The starting design is a 116-residue nanobody (VHH) modelled against a CoA-binding domain-containing protein from Rhodobacterales. Every structure and outcome here is computed, and none rests on a measurement.

Target sequence: MLENPSDAEIYDLLATPLRIALVGASLNPARASHSVGNMLAGRGHHVVGVNPGHAGTPLFGQLIVARLEDVPGPVDMVDVFRQSDALPAIVETVITQMPSVKVIWTQLDVVHEEAAARARAAGLMVIQDRCPVIEYRRLF

Starting nanobody: QLQLVESGGGLVQAGGSMRLSCAASGSIDNYTSGWHRQAPGKQRELVAAIFDDFTPIDDSVKGRFTISRDNTKNTVYLQMNSLKVEDTAVYYCARHGLAPDHPTYWGQGTQVTVSS

The two are predicted to dock like this:
Amino acid sequence: MLENPSDAEIYDLLATPLRIALVGASLNPARASHSVGNMLAGRGHHVVGVNPGHAGTPLFGQLIVARLEDVPGPVDMVDVFRQSDALPAIVETVITQMPSVKVIWTQLDVVHEEAAARARAAGLMVIQDRCPVIEYRRLF
Amino acid sequence: QLQLVESGGGLVQAGGSMRLSCAASGSIDNYTSGWHRQAPGKQRELVAAIFDDFTPIDDSVKGRFTISRDNTKNTVYLQMNSLKVEDTAVYYCARHGLAPDHPTYWGQGTQVTVSS
Repeated sequence: MLENPSDAEIYDLLATPLRIALVGASLNPARASHSVGNMLAGRGHHVVGVNPGHAGTPLFGQLIVARLEDVPGPVDMVDVFRQSDALPAIVETVITQMPSVKVIWTQLDVVHEEAAARARAAGLMVIQDRCPVIEYRRLF
Repeated sequence: QLQLVESGGGLVQAGGSMRLSCAASGSIDNYTSGWHRQAPGKQRELVAAIFDDFTPIDDSVKGRFTISRDNTKNTVYLQMNSLKVEDTAVYYCARHGLAPDHPTYWGQGTQVTVSS
């Protein structure tokens, strides 16, 4: 069902430093987005958390921004920690307002096939239902 | 529907130790599991969580409590040492959704009472 890239493609993506916008950032250590974001930053990625409720608060070595389109500078990858039904709006923001983005990555249990198809038709690589912590362990 | 069942609570003297267990009816691998507590008249608060190798723990119990997980048994543990009267609370096991807006599944809670 899911048409994720190959292991080689995921490995190549993760092997280089990325500028990442992490949607659904949380200051709560019980949330996976907190741990995954810190791991990505610890591996040398530039990670900006997106959370309207905590804009201006330090996280992942950057300041949280309120909206995805507010992330400063170019973004290579959007990493999504939101319910699946939030994905269409995220994809539209990326397509219409964030031309540097090449990859949309959704966390485990975050799957929206119509939104993914829309993103792929616009030329984006889409990874769904995967956790970067697990992929690093599995592929590296 | 994932079910979480806590056990191991009860009465213990200050300075004592206790181990709580939380058995899940399904896999908890790849999810964040946690222990929360609610003392009388207070809000439920996170005590410790576990996600992969990450084990964040509240400062008030750091060095005294340890969270662990056995994925083959779908069980999460909280080892509580050097217990204080202030640790008296209902302790809840939780399995958190991976995204902040995903639901959390809660156990029924188990009472821990620390007597002086």

Residues are numbered sequentially along each chain, not by an antibody scheme. The binder's CDR3 lies across the target's loops, with L98 against target A32, Q107 and L108, P100 against target G24 and F81, and D101 in a salt bridge with target R82. CDR2 faces a helical patch, where F51 and F54 cover residues including target V36 and V133, while D52 and D53 pair with target R137. Binder T32, L46, A49 and H96 gather around target A30.

Each candidate is made from the best design so far, called the template, and is compared with it.

## Candidate 1: P56Y

P56Y, in CDR2, is predicted to boost binding. The proline rests against target P29, and the tyrosine keeps that partner. Elsewhere, binder A49 loses contact with target A30, and binder D53 loses its salt bridge to target R137. These changes do not explain the gain, though an aromatic face often stacks well on a proline ring and may do so here. Y56 enters the template.

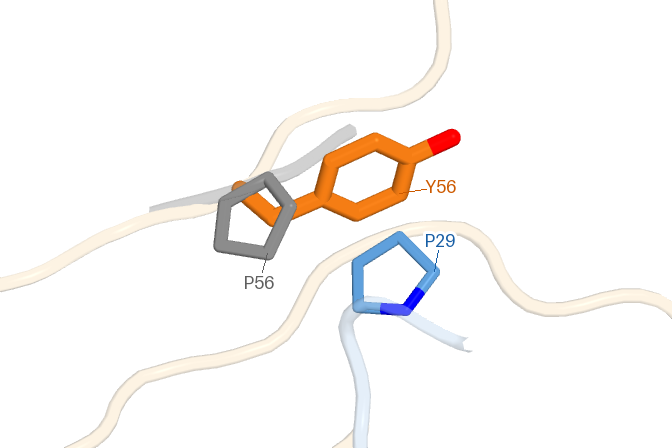
P56Y beside target P29, with the old side chain in gray, the new one in orange and the target residue in blue. These views use one predicted model apiece and draw its polar contacts as dashes; the description keeps to bonds found in a majority of the models.

## Candidate 2: F51L

The CDR2 mutation F51L is computed to be strongly unfavorable. In the template, the phenyl ring lies against target A32 and C131. With leucine, the complex cannot be modelled reliably, so there are no new contacts to read. Leucine is still hydrophobic, which suggests that the ring's size or flatness matters. F51 stays.

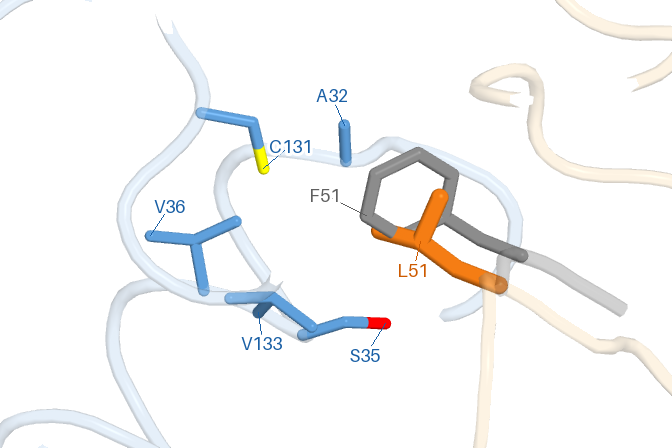
F51L with target A32, S35, V36, C131 and V133.

## Candidate 3: P100S

In CDR3, P100S is predicted to diminish binding sharply. The proline sits against target G24 and F81, and its backbone hydrogen-bonds to target R31. The serine variant yields no trustworthy placement on the target. A small polar residue plausibly gives up both nonpolar packing and the backbone restraint that proline supplies. The template is unchanged.

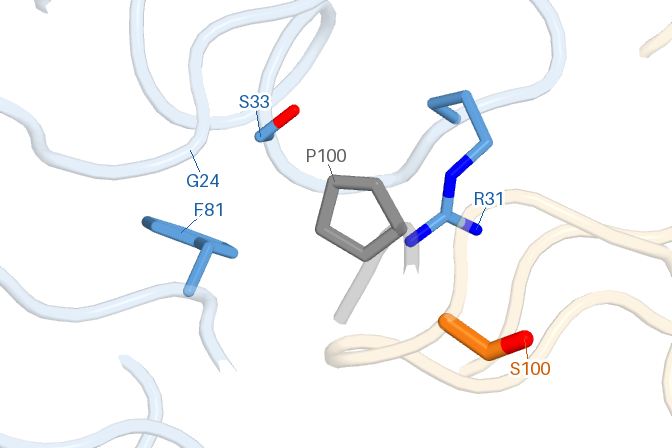
P100S among target G24, R31, S33 and F81.

## Candidate 4: F51T

F51T is predicted to be highly damaging. It removes the CDR2 ring that meets target A32 and C131, and as with leucine, the binder's position becomes uncertain. Threonine is short, branched and partly polar, so it probably cannot cover the surface that phenylalanine does. The mutation is dropped.

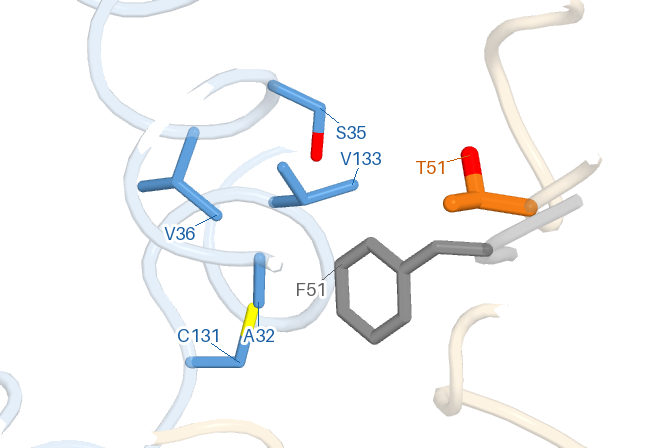
F51T near target A32, S35, V36, C131 and V133.

## Candidate 5: G97Q

G97Q, in CDR3, is computed to be unfavorable. The template's glycine only grazes target R31, and the glutamine makes similarly faint contact with target A32. Meanwhile, binder L46, F51 and A99 lose their packing against target A30, A32 and F81, respectively. The added side chain seems to disturb the binder's seating while offering little in return. G97 is retained.

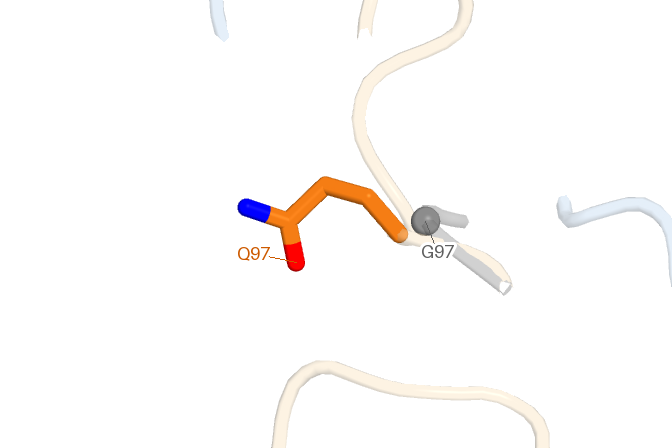
G97Q, with the old binder laid onto the new pose and no target residue near enough to draw.

## Candidate 6: D52F

The CDR2 mutation D52F is predicted to be advantageous. The aspartate touches target V133 and forms a salt bridge with target R137. Phenylalanine gives up the charge pair and lies along V133, I134 and R137 of that target helix. Binder A49 also regains target A30, while binder F51 leaves target C131.

A likely reading is that this helical face rewards nonpolar cover more than an acid at this position, since even arginine offers a hydrocarbon stem and a flat head for a ring to lean on. F52 is carried forward with Y56.

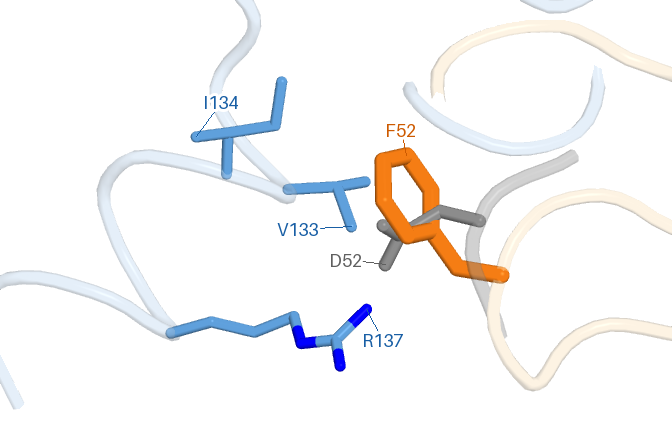
D52F alongside target V133, I134 and R137.

## Candidate 7: G97Y

G97Y is predicted to diminish binding. The glycine brushes target R31 and A32, whereas the tyrosine just reaches target D109 and the binder shifts. In CDR3, A99 picks up target D109, and P100 picks up target R82 and V110. However, binder Y31 loses its hydrogen bond to target D109, and binder L46 and A49 come away from target A30.

Both substitutions for G97 separate the framework from target A30, which suggests that bulk here is hard to accommodate. The template keeps glycine.

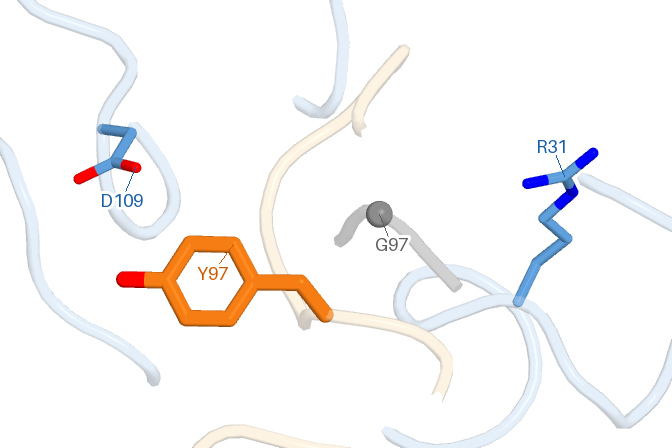
G97Y with target R31 and D109.

## Candidate 8: F54M

F54M, in CDR2, is computed to be favorable. Phenylalanine contacts target M39 and V133, while methionine keeps V133 and meets target S35 in place of M39. Binder F51 recovers target C131, although binder A49 and L98 lose target A30 and Q107, respectively. A flexible, unbranched side chain may fit between these target helices more comfortably than a rigid ring. M54 joins the template.

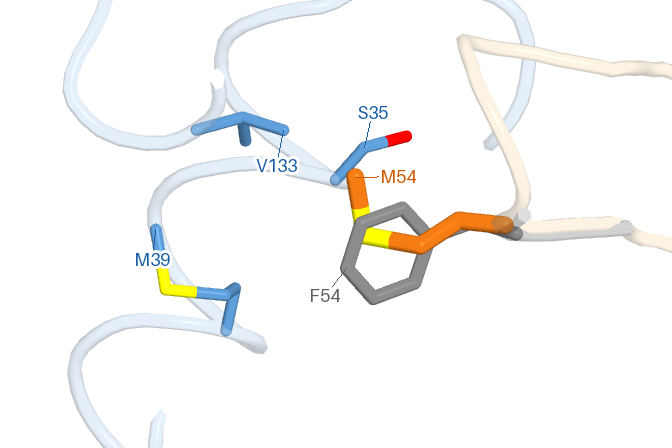
F54M near target S35, M39 and V133.

## Candidate 9: H96Y

In CDR3, H96Y is predicted to boost binding. Both rings rest on target A30, so the visible differences lie nearby. Binder T32 gains a hydrogen bond to the backbone of target A30, and binder A49 returns to that residue. Binder L98 regains target Q107, while binder F51 loses target C131. The larger ring may help settle the binder around the target's A30 loop. Y96 is adopted.

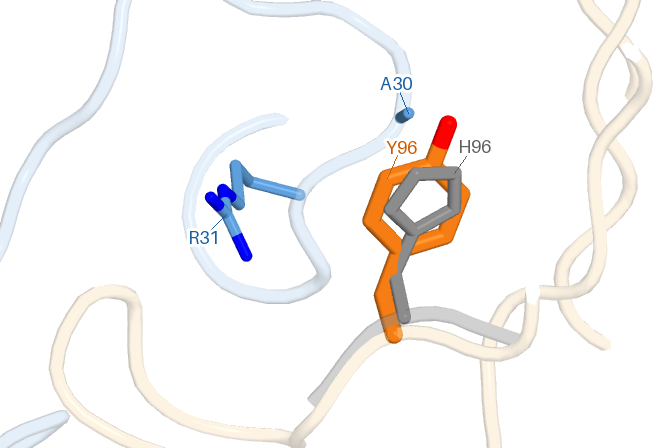
H96Y beside target A30 and R31.

## Candidate 10: A49V

A49V, in CDR2, is predicted to be severely damaging. Valine touches target A30 just as alanine does, but binder T32 loses its hydrogen bond to that residue and binder L46 loses its packing there. Binder L98 also parts from target Q107. The space seems to suit a methyl group, with the branched side chain pushing the target loop away from its other partners. Alanine remains.

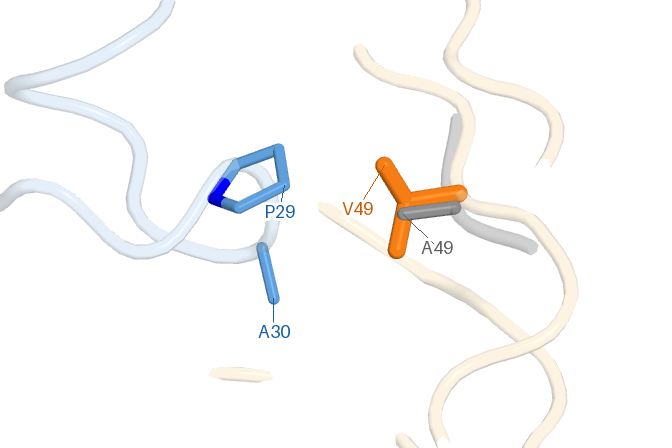
A49V with target P29 and A30.

## Candidate 11: M54L

M54L is computed to be very unfavorable. Methionine reaches both S35 and V133 on the target, but leucine reaches only S35. Binder F52 loses target R137 and binder L98 loses target Q107, although binder F51 gains target C131. Phenylalanine and methionine both touch target V133 from this CDR2 position, so leucine's shorter, branched shape may be the problem. The template keeps M54.

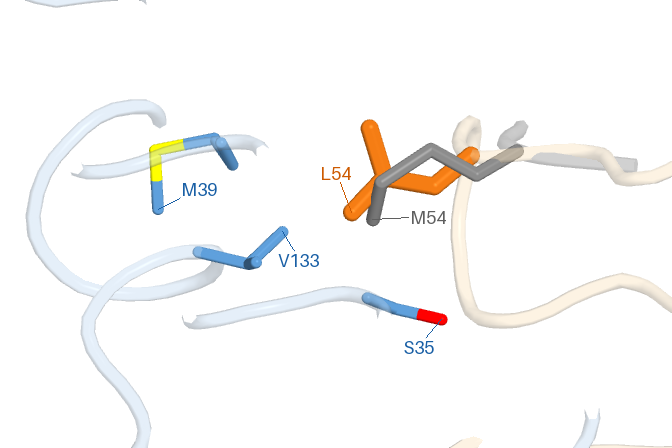
M54L among target S35, M39 and V133.

## Candidate 12: H102N

The CDR3 mutation H102N is predicted to diminish binding greatly. Histidine lies against target Q83 and D109, while asparagine finds no lasting partner. Packing also disappears between binder L98, A99 and D101 and target Q107, F81 and R82, respectively. This spread suggests that the histidine ring supports the rest of the loop as well as making its own contacts. H102 stays.

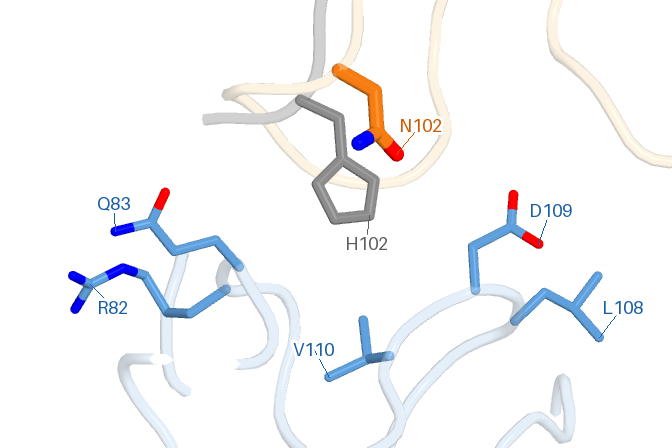
H102N with target R82, Q83, L108, D109 and V110.

## Candidate 13: Y56V

Y56V is predicted to be strongly damaging. Valine still touches target P29 and no other contact changes, so the contact pattern leaves the result unexplained. Tyrosine is favored over both proline and valine at this CDR2 position, consistent with a benefit from a broad aromatic face. Y56 is retained.

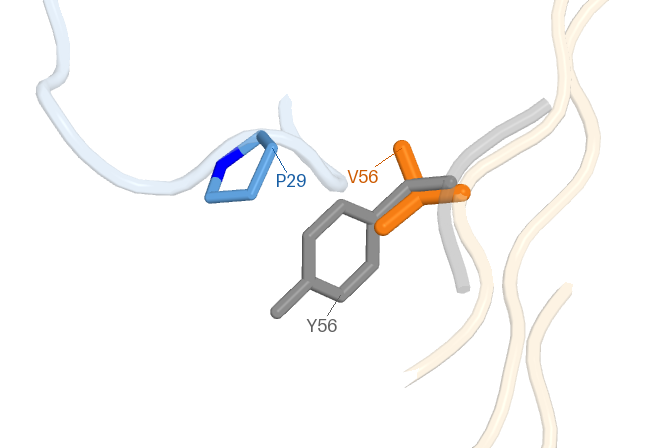
Y56V beside target P29.

## Candidate 14: L98W

L98W, in CDR3, is computed to be highly unfavorable. Leucine contacts target Q107 and L108. Tryptophan keeps these and extends to target A32, V36, F81 and C131, while binder D101 loses its packing against target R82. Touching more of the target does not ensure a better fit: the large indole may crowd this space or strain the loop, though the contacts do not establish that. The mutation is set aside.

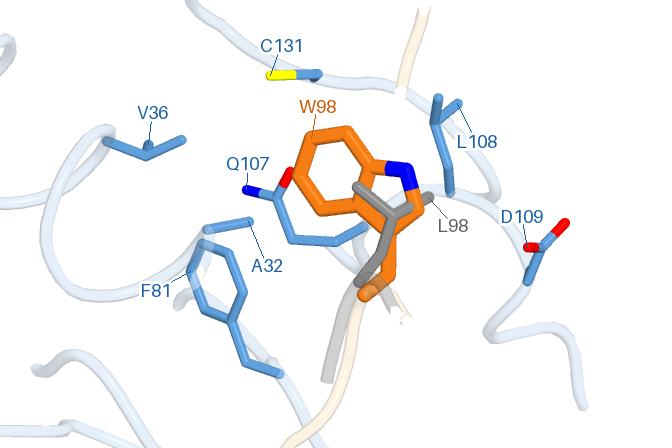
L98W among target A32, V36, F81, Q107, L108, D109 and C131.

## Candidate 15: P100Y

P100Y is predicted to diminish binding. The proline's packing against target G24 and F81 gives way to a glancing contact between tyrosine and target R31. Binder D101 loses both its packing and its salt bridge with target R82, and binder H102 leaves target Q83. Since neither serine nor tyrosine matches it, proline's compact, constrained ring probably helps position this stretch of CDR3. P100 stays.

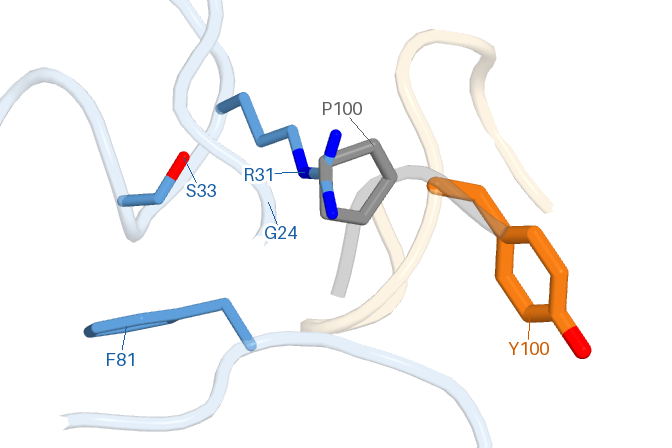
P100Y near target G24, R31, S33 and F81.

## Candidate 16: F51Y

F51Y is computed to be strongly unfavorable. In this template the phenylalanine lies against target A32, S35 and V36, and tyrosine has the same partners, so the contacts offer no explanation. One possibility is that the added hydroxyl is buried without a hydrogen-bond partner. Taken with leucine and threonine, the result suggests that this CDR2 site needs a ring that is also nonpolar. The template keeps F51.

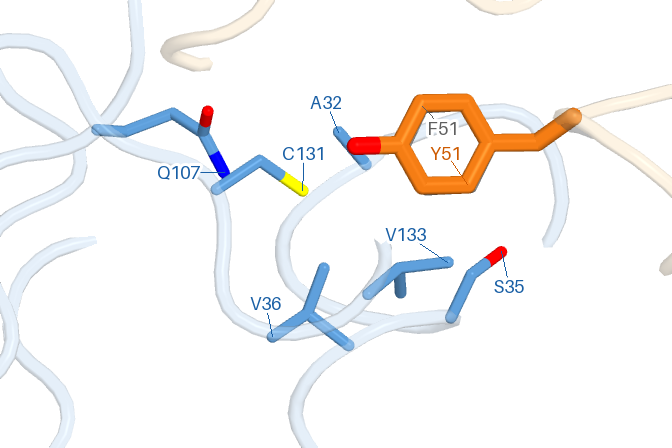
F51Y with target A32, S35, V36, Q107, C131 and V133.

## The resulting design

The best design overall is candidate 9, which carries D52F/F54M/P56Y/H96Y. It is computed to be far more favorable than the starting nanobody, and its interface is modelled with confidence.

Final nanobody: QLQLVESGGGLVQAGGSMRLSCAASGSIDNYTSGWHRQAPGKQRELVAAIFFDMTYIDDSVKGRFTISRDNTKNTVYLQMNSLKVEDTAVYYCARYGLAPDHPTYWGQGTQVTVSS

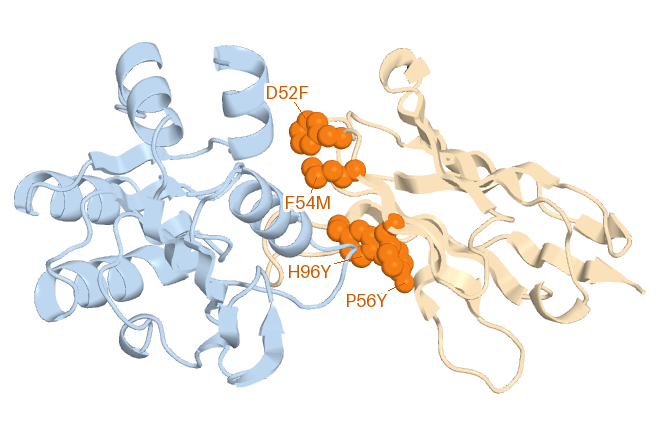
The whole final complex, with the target in pale blue, the binder in pale orange and the side chains of D52F/F54M/P56Y/H96Y as orange spheres.

## What this target wants from a binder

Against the target's helices, the predictions favor nonpolar CDR2 side chains of particular shapes. Phenylalanine at binder position 51 covers target A32, S35 and V36, and phenylalanine at 52 lies along target V133, I134 and R137. Flexible methionine at 54 spans target S35 and V133. Binder D53 supplies the salt bridge to target R137 in the final model.

Around target P29 and A30, the predictions favor tyrosine at binder positions 56 and 96, with a small alanine at 49. This arrangement lets binder T32 hydrogen-bond to the target backbone while framework L46 stays in contact.

Along the target's other loops, they favor the original CDR3 residues: glycine at 97, leucine at 98 against target Q107 and L108, proline at 100 against target G24 and F81, and histidine at 102 against target Q83 and D109. Binder D101 pairs with target R82 and binder Y31 hydrogen-bonds to target D109, but like D53, neither is tested by mutation.

The predictions argue against added bulk at binder positions 49, 97 and 98, against serine or tyrosine at 100, and against the smaller replacements tried at 51, 56 and 102. Even conservative-looking mutations such as F51Y, M54L and A49V carry large predicted costs, so a side chain appears to need a matching shape as well as suitable chemistry.